The target is HndA, a subunit of a bacterial NADP-reducing hydrogenase. The site in question spans several helices and the loops beside them, a surface rich in aromatic side chains with a few charged ones mixed in. Its partner is a 79-residue minibinder.

Target sequence: MVAGDIEFSDELQTYIDEWSKKEGGLVMMLHRIQNEYGFVSRAAAEKLSLISGIPLARIYGVITFYHFFKTEKPGKHRIAVCMGTACYLKGGQDLLEETRSILSVEPGEVTDDGIFSVDEVRCLGCCGLSPVIMIDDEVYGKLTKEQLPSIIAKYRER

Starting binder: GISFDKLLDKMEAAGGGFSPEDYQDMVEFAEDMYRKEPSLEGRRALDLARKMRREGDSEDADDFMLALMDVYKRVEERQ

Predicted starting complex, target first:
């Protein structure tokens, strides 16, 4: 991909136009980019540099300082295991361990084939559904570990 | 008070090896944000800055910045 080829949504472009003029704008714009794409790609960083006039080296200085910024593409499907208090008490750890076993990855990692990434998250407002996982935008509640292989398999073919 | 850009520059330059002045700048900036916008995020940012100053480490720098960005955005939007 040639530098600056990425297309920012209208909403993202508006956000960048606004925050390019404000104190602390760089970290705000990078965080917004990551929220939209799941990571800060090289193409996105280069386009931000072109649009904002901020040198690319400065952009990467910020990206590398804050560990919450991701510069590698997450898995095609993102599995989020809820480890909030209610979910933890009702077996969320078992779901996390089974997910790790099925996929052979640790939280924060991506499977070798690039299909899945696994994260731990706090689940707000889902206490009645615990234990919960989310895959992409789909919520799976009241799960047992025996259900996980078939649920995960659905996404391997998507 | 220190500007948000200057605070960010100081944190990046320190690379997690914050000086007493750096910690004080983080606490004072978070105090100013909380005064302007009393919120859970503002309180969290302030608590994290104070914890880092007390313990002399940078373990909470990511969480501090995440909370700070939320409150700073609100302060900027409300003027």
């Amino acid at each position: 991909m040639v530098a600056g080829d990425i297309e920012f949504s209208d909403e993202l472009q508006t956000y960048i136009d606004e925050w390019s003029k404000k104190e602390g704008g760089l970290v705000m714009m990078l965080h917004r980019i990551q929220n939209e794409y799941g990571f800060v790609s090289r193409a996105a960083a280069e386009k931000l540099s072109l649009i904002s006039g901020i040198p690319l080296a400065r952009i990467y200085g910020v990206i590398t300082f804050y560990h919450f910024f991701k510069t590698e593409k997450p898995g095609k499907h993102r599995i989020a295991v809820c480890m909030g208090t209610a979910c933890y008490l009702k077996g969320g750890q078992d779901l996390l361990e089974e997910t790790r076993s099925i996929l052979s990855v640790e939280p924060g990692e991506v499977t070798d084939d690039g299909i899945f990434s696994v994260d731990e998250v706090r689940c707000l407002g889902c206490c009645g559904l615990s234990p919960v996982i989310m895959i992409d935008d789909e919520v799976y509640g009241k799960l047992t570990k025996e259900q996980l292989p078939s649920i995960i398999a659905k996404y391997r073919e998507r | 008070g220190i500007s948000f850009d200057k605070l960010l520059d100081k944190m990046e330059a320190a690379g997690g090896g914050f000086s007493p002045e750096d910690y004080q700048d983080m606490v004072e900036f978070a105090e100013d944000m909380y005064r302007k916008e009393p919120s859970l995020e503002g309180r969290r940012a302030l608590d994290l800055a104070r914890k880092m100053r007390r313990e002399g480490d940078s373990e909470d720098a990511d969480d501090f910045m995440l909370a700070l960005m939320d409150v700073y955005k609100r302060v900027e939007e409300r003027q």

The binder's helix 1 lies against target Glu23, Gly24, Val27, Arg58, Val62 and Phe65. Its helix 4 runs from the target loop carrying Tyr66, His67 and Phe68, past Met28 and His31, to Trp19. Each mutant is built on the running best, initially the starting binder, and compared with it. All structures and binding changes here are computational predictions rather than laboratory observations.

## Mutant 1: Met65Phe

Binder Met65, in helix 4, rests against target Tyr66 and Phe68. With Met65Phe, the predicted interaction is severely undermined, and no reliable bound arrangement emerges. A rigid ring may not fit where flexible methionine does.

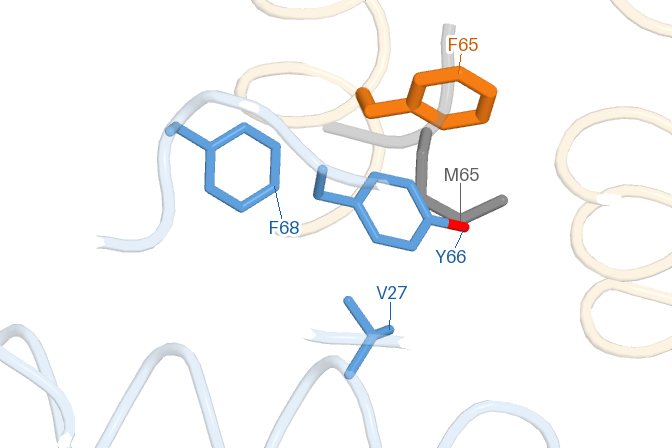
Met65Phe near target Val27, Tyr66 and Phe68, with the old side chain gray, the new one orange and target residues blue. Throughout, dashed lines are the polar contacts of just the one model drawn; a bond that most other predictions lack is treated as absent in the text.

## Mutant 2: Gly15Arg

Gly15 sits in a binder loop, grazing target Phe65. Gly15Arg is predicted to be neutral for binding. Arginine only brushes target Gly61, Thr64 and Phe65, probably too lightly to matter.

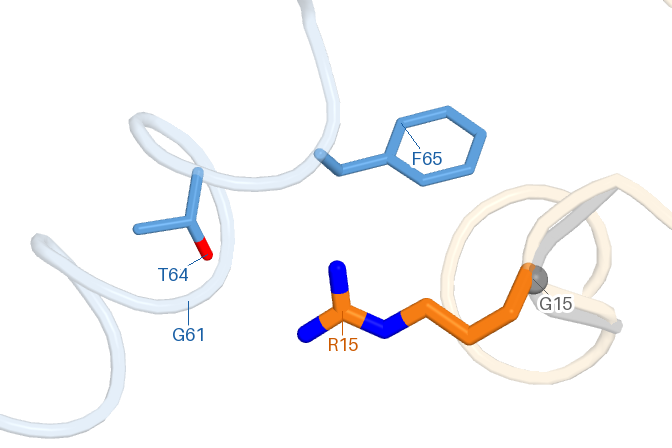
Gly15Arg beside target Gly61, Thr64 and Phe65.

## Mutant 3: Asp62Glu

Binder Asp62, in helix 4, nestles against target Tyr66, His67 and Phe68, hydrogen bonding to the backbone of the last two. The computed affinity conferred by Asp62Glu trails far behind that of the running best. The binder cannot be placed with confidence. Since the charge is unchanged, glutamate's extra carbon may make the fit less comfortable.

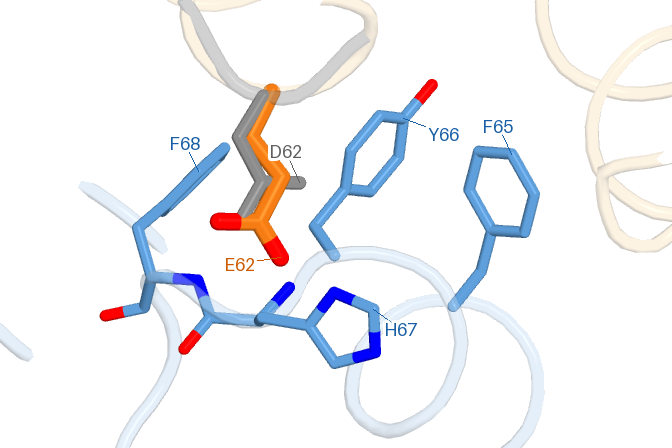
Asp62Glu overlaid on the earlier pose, with target Phe65, Tyr66, His67 and Phe68.

## Mutant 4: Asp62Glu + Glu76Val

The same mutation at the target loop now joins one at binder Glu76, which touches target Trp19 from the far end of helix 4. Against the target, this form is predicted to perform on a par with the running best. Glu62 makes both backbone hydrogen bonds and another to target His67, while Val76 meets target Trp19 and Lys22. Glutamate can therefore fit, and comparison with mutant 3 suggests that valine offsets its cost, perhaps through nonpolar contact with the tryptophan.

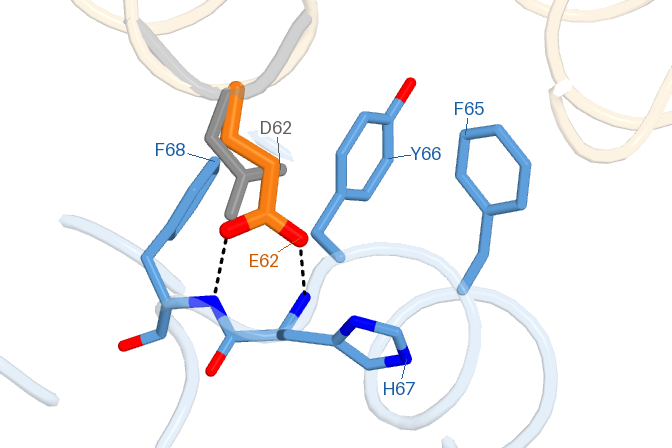
Asp62Glu with target Phe65, Tyr66, His67 and Phe68.

## Mutant 5: Phe18His + Leu66Ile

Binder loop residue Phe18 touches target Phe65, and Leu66 in helix 4 touches target His31 and Phe68. The pair leaves the modelled strength of the interaction undisturbed. His18 has no lasting contact, and Ile66 keeps only Phe68. Binder Asp9 loses its salt bridge to target Arg58, but Glu12 gains a hydrogen bond to target Tyr66, so gains may balance losses.

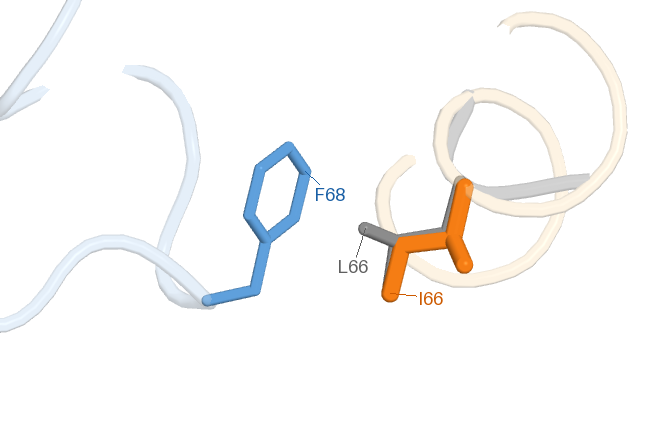
Leu66Ile next to target Phe68.

## Mutant 6: Asp62Phe + Lys73Glu

In helix 4, Asp62 holds the target loop's backbone and Lys73 leans on target Trp19. The combination is neutral for predicted binding. Binder Phe62 gives up the hydrogen bonds but lies against target Phe65 through Phe68, and Glu73 hydrogen bonds to target Tyr15. Either could be making up for the lost aspartate.

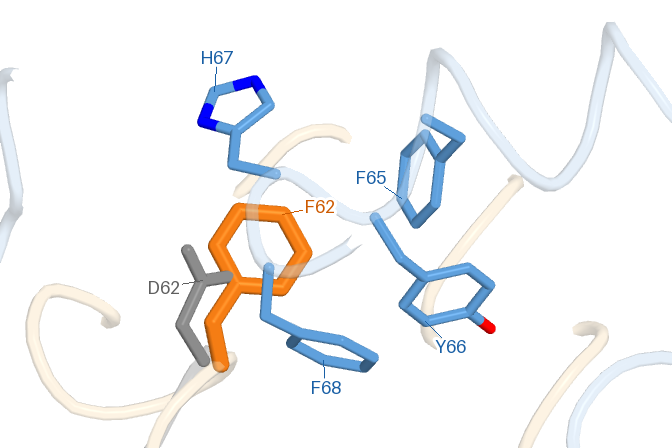
Asp62Phe with target Phe65, Tyr66, His67 and Phe68.

## Mutant 7: Met11Trp + Leu66Trp

Binder Met11, in helix 1, contacts target Phe65, while Leu66 contacts target His31 and Phe68. The expected affinity with both tryptophans falls far short of the running best's. No dependable complex is predicted. Crowding is plausible, though either ring could be responsible.

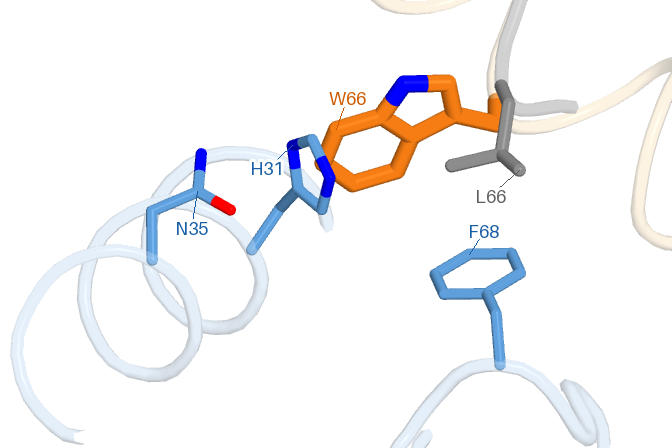
Leu66Trp overlaid on the earlier pose, with target His31, Asn35 and Phe68.

## Mutant 8: Leu40Pro + Glu76Leu

Binder Leu40, in helix 3, has no consistent target contact, and Glu76 touches target Trp19. This form is predicted to perform better than the running best, and both mutations are carried forward. Pro40 stays out of the interface, and Leu76 still meets Trp19. Leucine probably suits the broad indole ring better than a charged side chain does, echoing mutant 4, but a contribution from proline cannot be excluded.

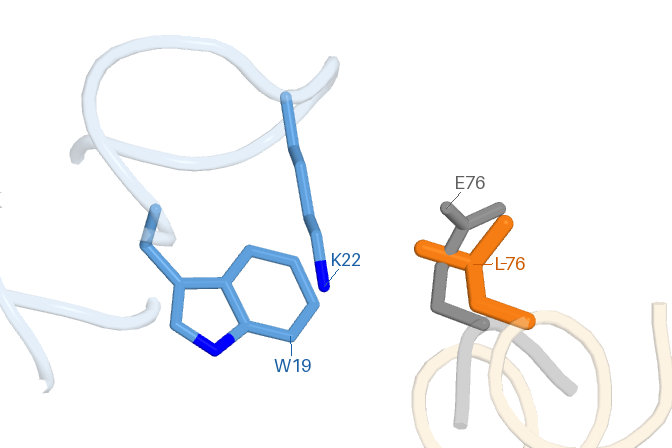
Glu76Leu beside target Trp19 and Lys22.

## Mutant 9: Met11Glu

Binder Met11 offers target Phe65 a nonpolar surface. Due to Met11Glu, the computed interaction is greatly weakened. Glutamate still touches Phe65 and even hydrogen bonds to target Tyr66, although binder Leu66 loses target His31. One hydrogen bond probably cannot repay the cost of pulling a carboxylate out of water and setting it among aromatic rings.

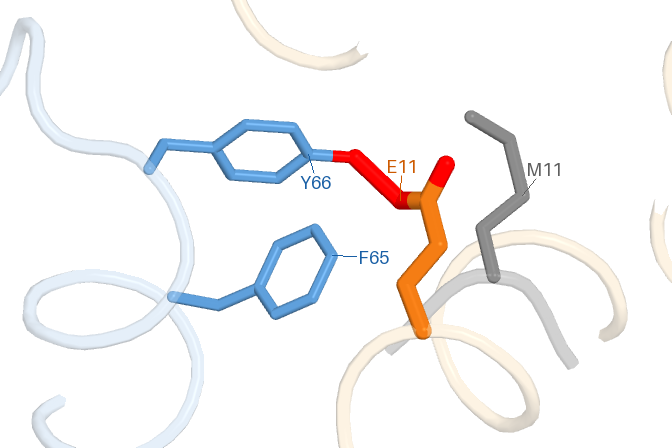
Met11Glu with target Phe65 and Tyr66.

## Mutant 10: Gly15Arg + Glu59Asp

These binder loop residues lie at the fringe, Gly15 just reaching target Phe65 and Glu59 just reaching target Arg122. The pair is expected to be neutral for binding. Arg15 now settles against Phe65, while Asp59 remains marginal. Extra contact at this edge seems to be worth little.

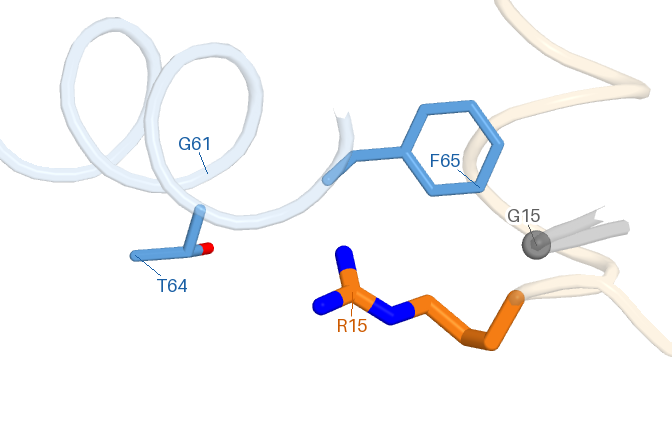
Gly15Arg near target Gly61, Thr64 and Phe65.

## Mutant 11: Glu12Val

Binder Glu12, in helix 1, forms a salt bridge with target Arg58, touches Gly61 and hydrogen bonds to the Val62 backbone. The predicted affinity conferred by Glu12Val exceeds that of the running best, so the mutation is kept. Valine fits against target Gly61, Val62 and Phe65, and binder Ser3 gains a hydrogen bond to target Glu23. A compact hydrophobic group apparently suits this patch well enough to outweigh the polar bonds, perhaps because Arg58 has other acidic partners on the binder.

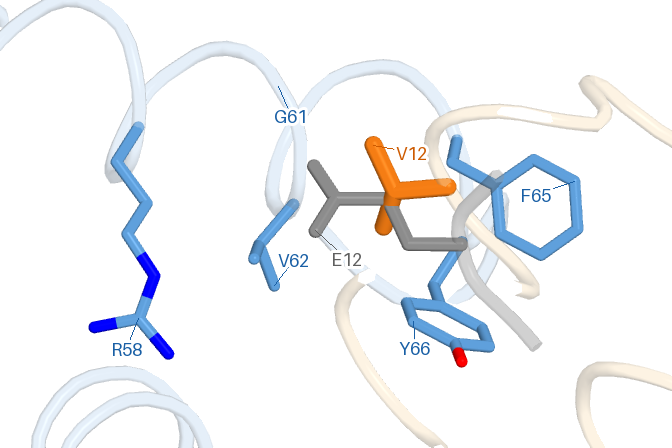
Glu12Val among target Arg58, Gly61, Val62, Phe65 and Tyr66.

## Mutant 12: Met11Gln + Lys73Glu

In the new running best, Met11 touches target Phe65 and Tyr66, and Lys73 touches target Trp19 and Met28. Against the target, the double mutant is modelled as performing far worse. Gln11 keeps only Tyr66. Glu73 leaves Trp19 but gains a hydrogen bond to target Tyr15 and a salt bridge to target Arg32. The new polar bonds apparently do not replace the lost aromatic contacts. Mutant 9 casts suspicion on position 11, but neither mutation is isolated here.

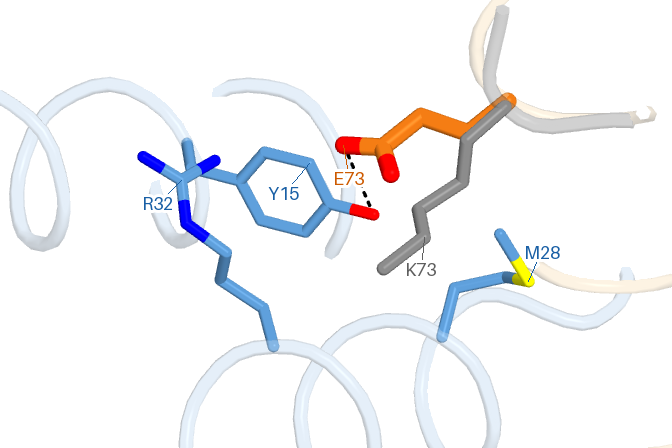
Lys73Glu with target Tyr15, Met28 and Arg32.

## Mutant 13: Phe4Tyr

Binder Phe4, early in helix 1, sits against target Gly24 and Val27. Due to Phe4Tyr, the predicted interaction is sharply undermined. Tyrosine keeps Gly24 but loses Val27, and binder Met11 and Met65 each lose an aromatic partner. The added hydroxyl may lack room or a hydrogen-bonding partner, nudging the binder out of position.

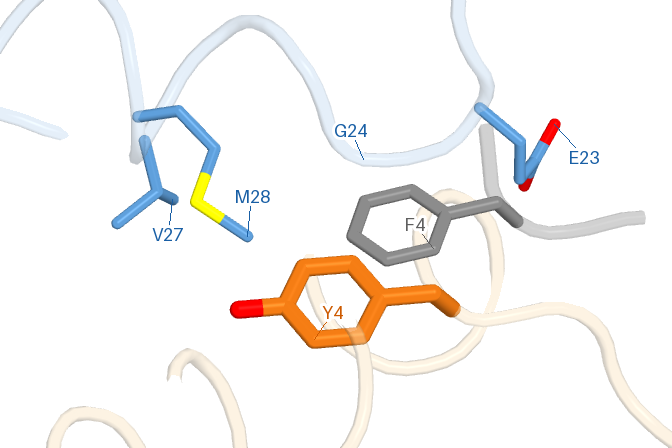
Phe4Tyr near target Glu23, Gly24, Val27 and Met28.

## Mutant 14: Lys6Gln

Binder Lys6, in helix 1, makes only glancing contact with target Glu23. Lys6Gln is neutral for computed binding. Glutamine is just as loosely engaged, suggesting that the positive charge contributes little.

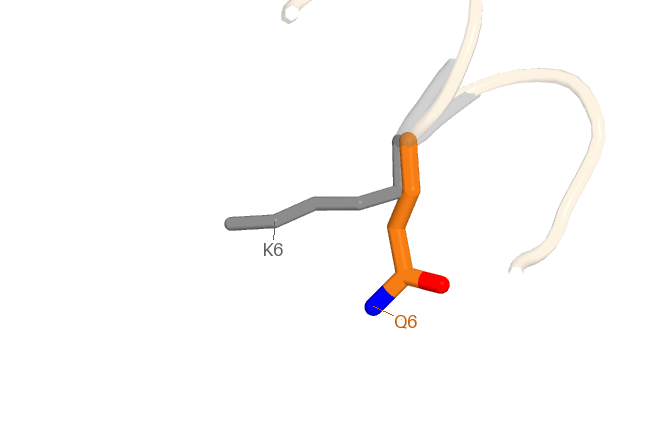
Lys6Gln, with no target residue close enough to draw.

## Mutant 15: Lys6Arg + Asp62Lys

Binder Lys6 skims target Glu23, while Asp62 bonds to the backbone of target His67 and Phe68. The pair's predicted affinity trails that of the running best by a wide margin. Arg6 stays peripheral, and Lys62 retains only target Tyr66. Position 62 is the likelier cause, since a lysine side chain cannot accept hydrogen bonds from backbone NH groups.

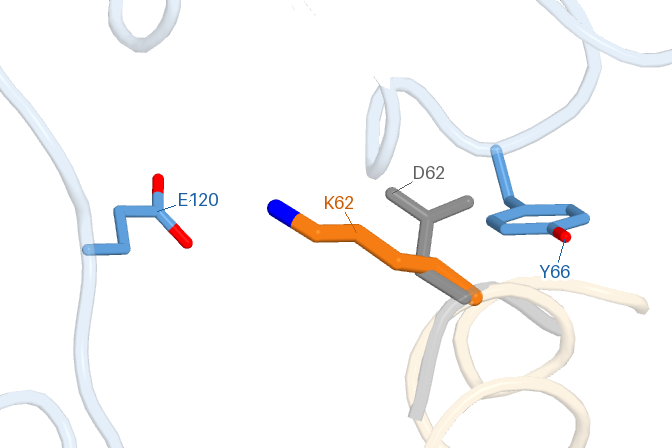
Asp62Lys with target Tyr66 and Glu120.

## Mutant 16: Asp62His + Leu76Tyr

Both ends of helix 4 change, Asp62 at the target's His67 loop and Leu76 at target Trp19. This form is expected to perform far worse than the running best. Without a trustworthy bound structure, contacts cannot explain why. Lost hydrogen bonds at 62 and excess bulk at 76 are both possible.

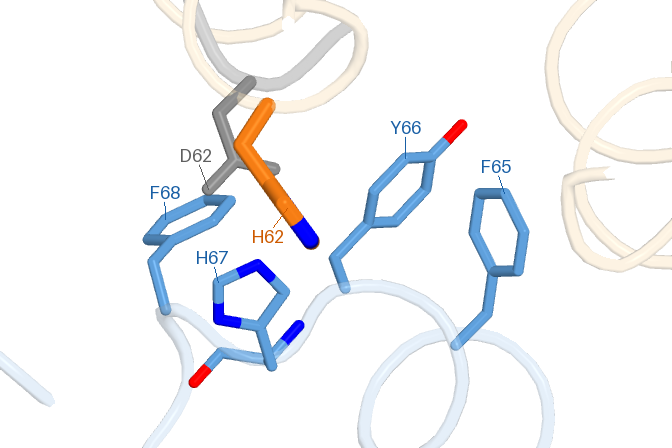
Asp62His with target Phe65, Tyr66, His67 and Phe68.

## Mutant 17: Gly15Tyr

Binder Gly15 lies just within reach of target Phe65. With Gly15Tyr, the predicted interaction is essentially undisturbed. The new ring does rest on Phe65, but as with arginine, the contact may be too exposed to add much.

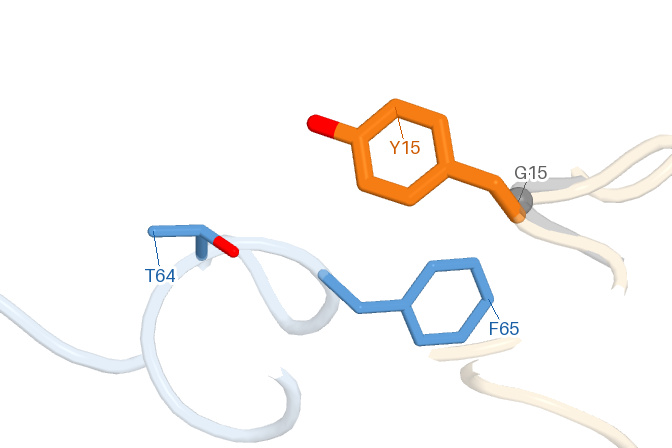
Gly15Tyr beside target Thr64 and Phe65.

## Mutant 18: Met65Leu

Binder Met65 now spans target Val27, Tyr66 and Phe68. Met65Leu is predicted to be unfavorable for binding. Leucine keeps the first two but loses Phe68. Together with mutant 1, this suggests that methionine's slender, flexible reach matters as well as its hydrophobicity.

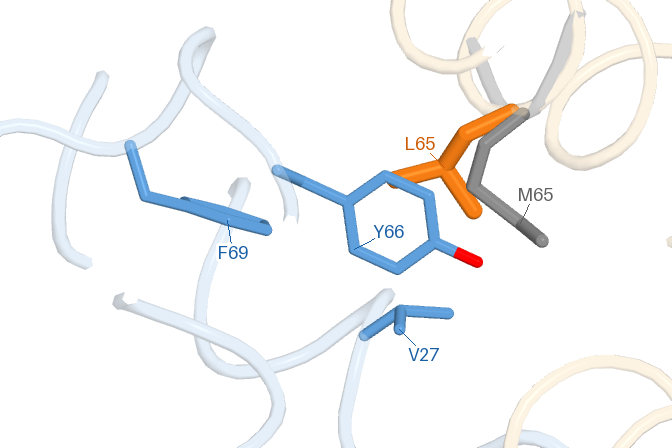
Met65Leu with target Val27, Tyr66 and Phe69.

## Mutant 19: Asp62Gly + Lys73Gln

Binder Asp62 engages target Tyr66 through Phe68, and Lys73 lies across target Trp19 and Met28. The modelled affinity conferred by the pair trails that of the running best. Gly62 loses the backbone hydrogen bonds and hardly reaches the loop, while Gln73 keeps only Trp19. Both losses may contribute.

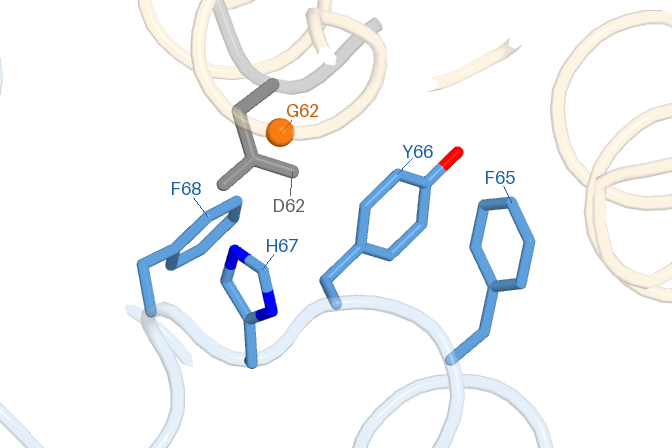
Asp62Gly with target Phe65, Tyr66, His67 and Phe68.

## What this target wants

The overall best is mutant 11, which carries Glu12Val + Leu40Pro + Glu76Leu. It is predicted to bind far better than the starting design, with a confidently modelled interface.

Final binder: GISFDKLLDKMVAAGGGFSPEDYQDMVEFAEDMYRKEPSPEGRRALDLARKMRREGDSEDADDFMLALMDVYKRVLERQ

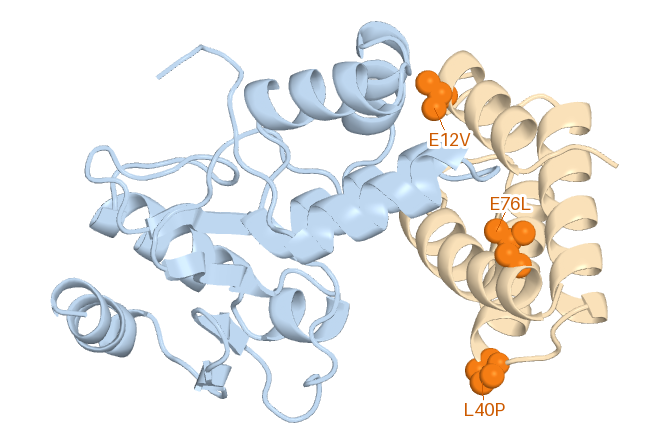
The final complex, with the target pale blue, the binder pale orange and side chains that differ from the start as orange spheres.

The predictions favor two helices presenting well-fitted nonpolar side chains. On helix 1, that means phenylalanine at 4 against target Gly24 and Val27, methionine at 11 against target Phe65 and Tyr66, and valine at 12 against target Gly61, Val62 and Phe65. Polar contacts flank them, with binder Ser3 and Asp5 bonding to target Glu23, and Asp5 and Asp9 pairing with target Arg58.

On helix 4, they favor flexible methionine at 65, with Leu66 and Met69 together covering target Val27, Met28, His31 and Phe68. Target Trp19 is met by Lys73 and appears to prefer a modest aliphatic side chain at 76. Aspartate is the safest choice at 62, where it bonds to the target's loop backbone. Glutamate and phenylalanine break even there only alongside a second mutation.

The predictions argue against a hydroxyl on the ring at 4, an acid and probably other polar groups at 11, phenylalanine or leucine at 65, and paired tryptophans at 11 and 66. The fringe positions 6, 15 and 59 show no sign of benefit from the mutations tried. On this surface, snug nonpolar contact generally seems to count for more than an extra hydrogen bond or salt bridge.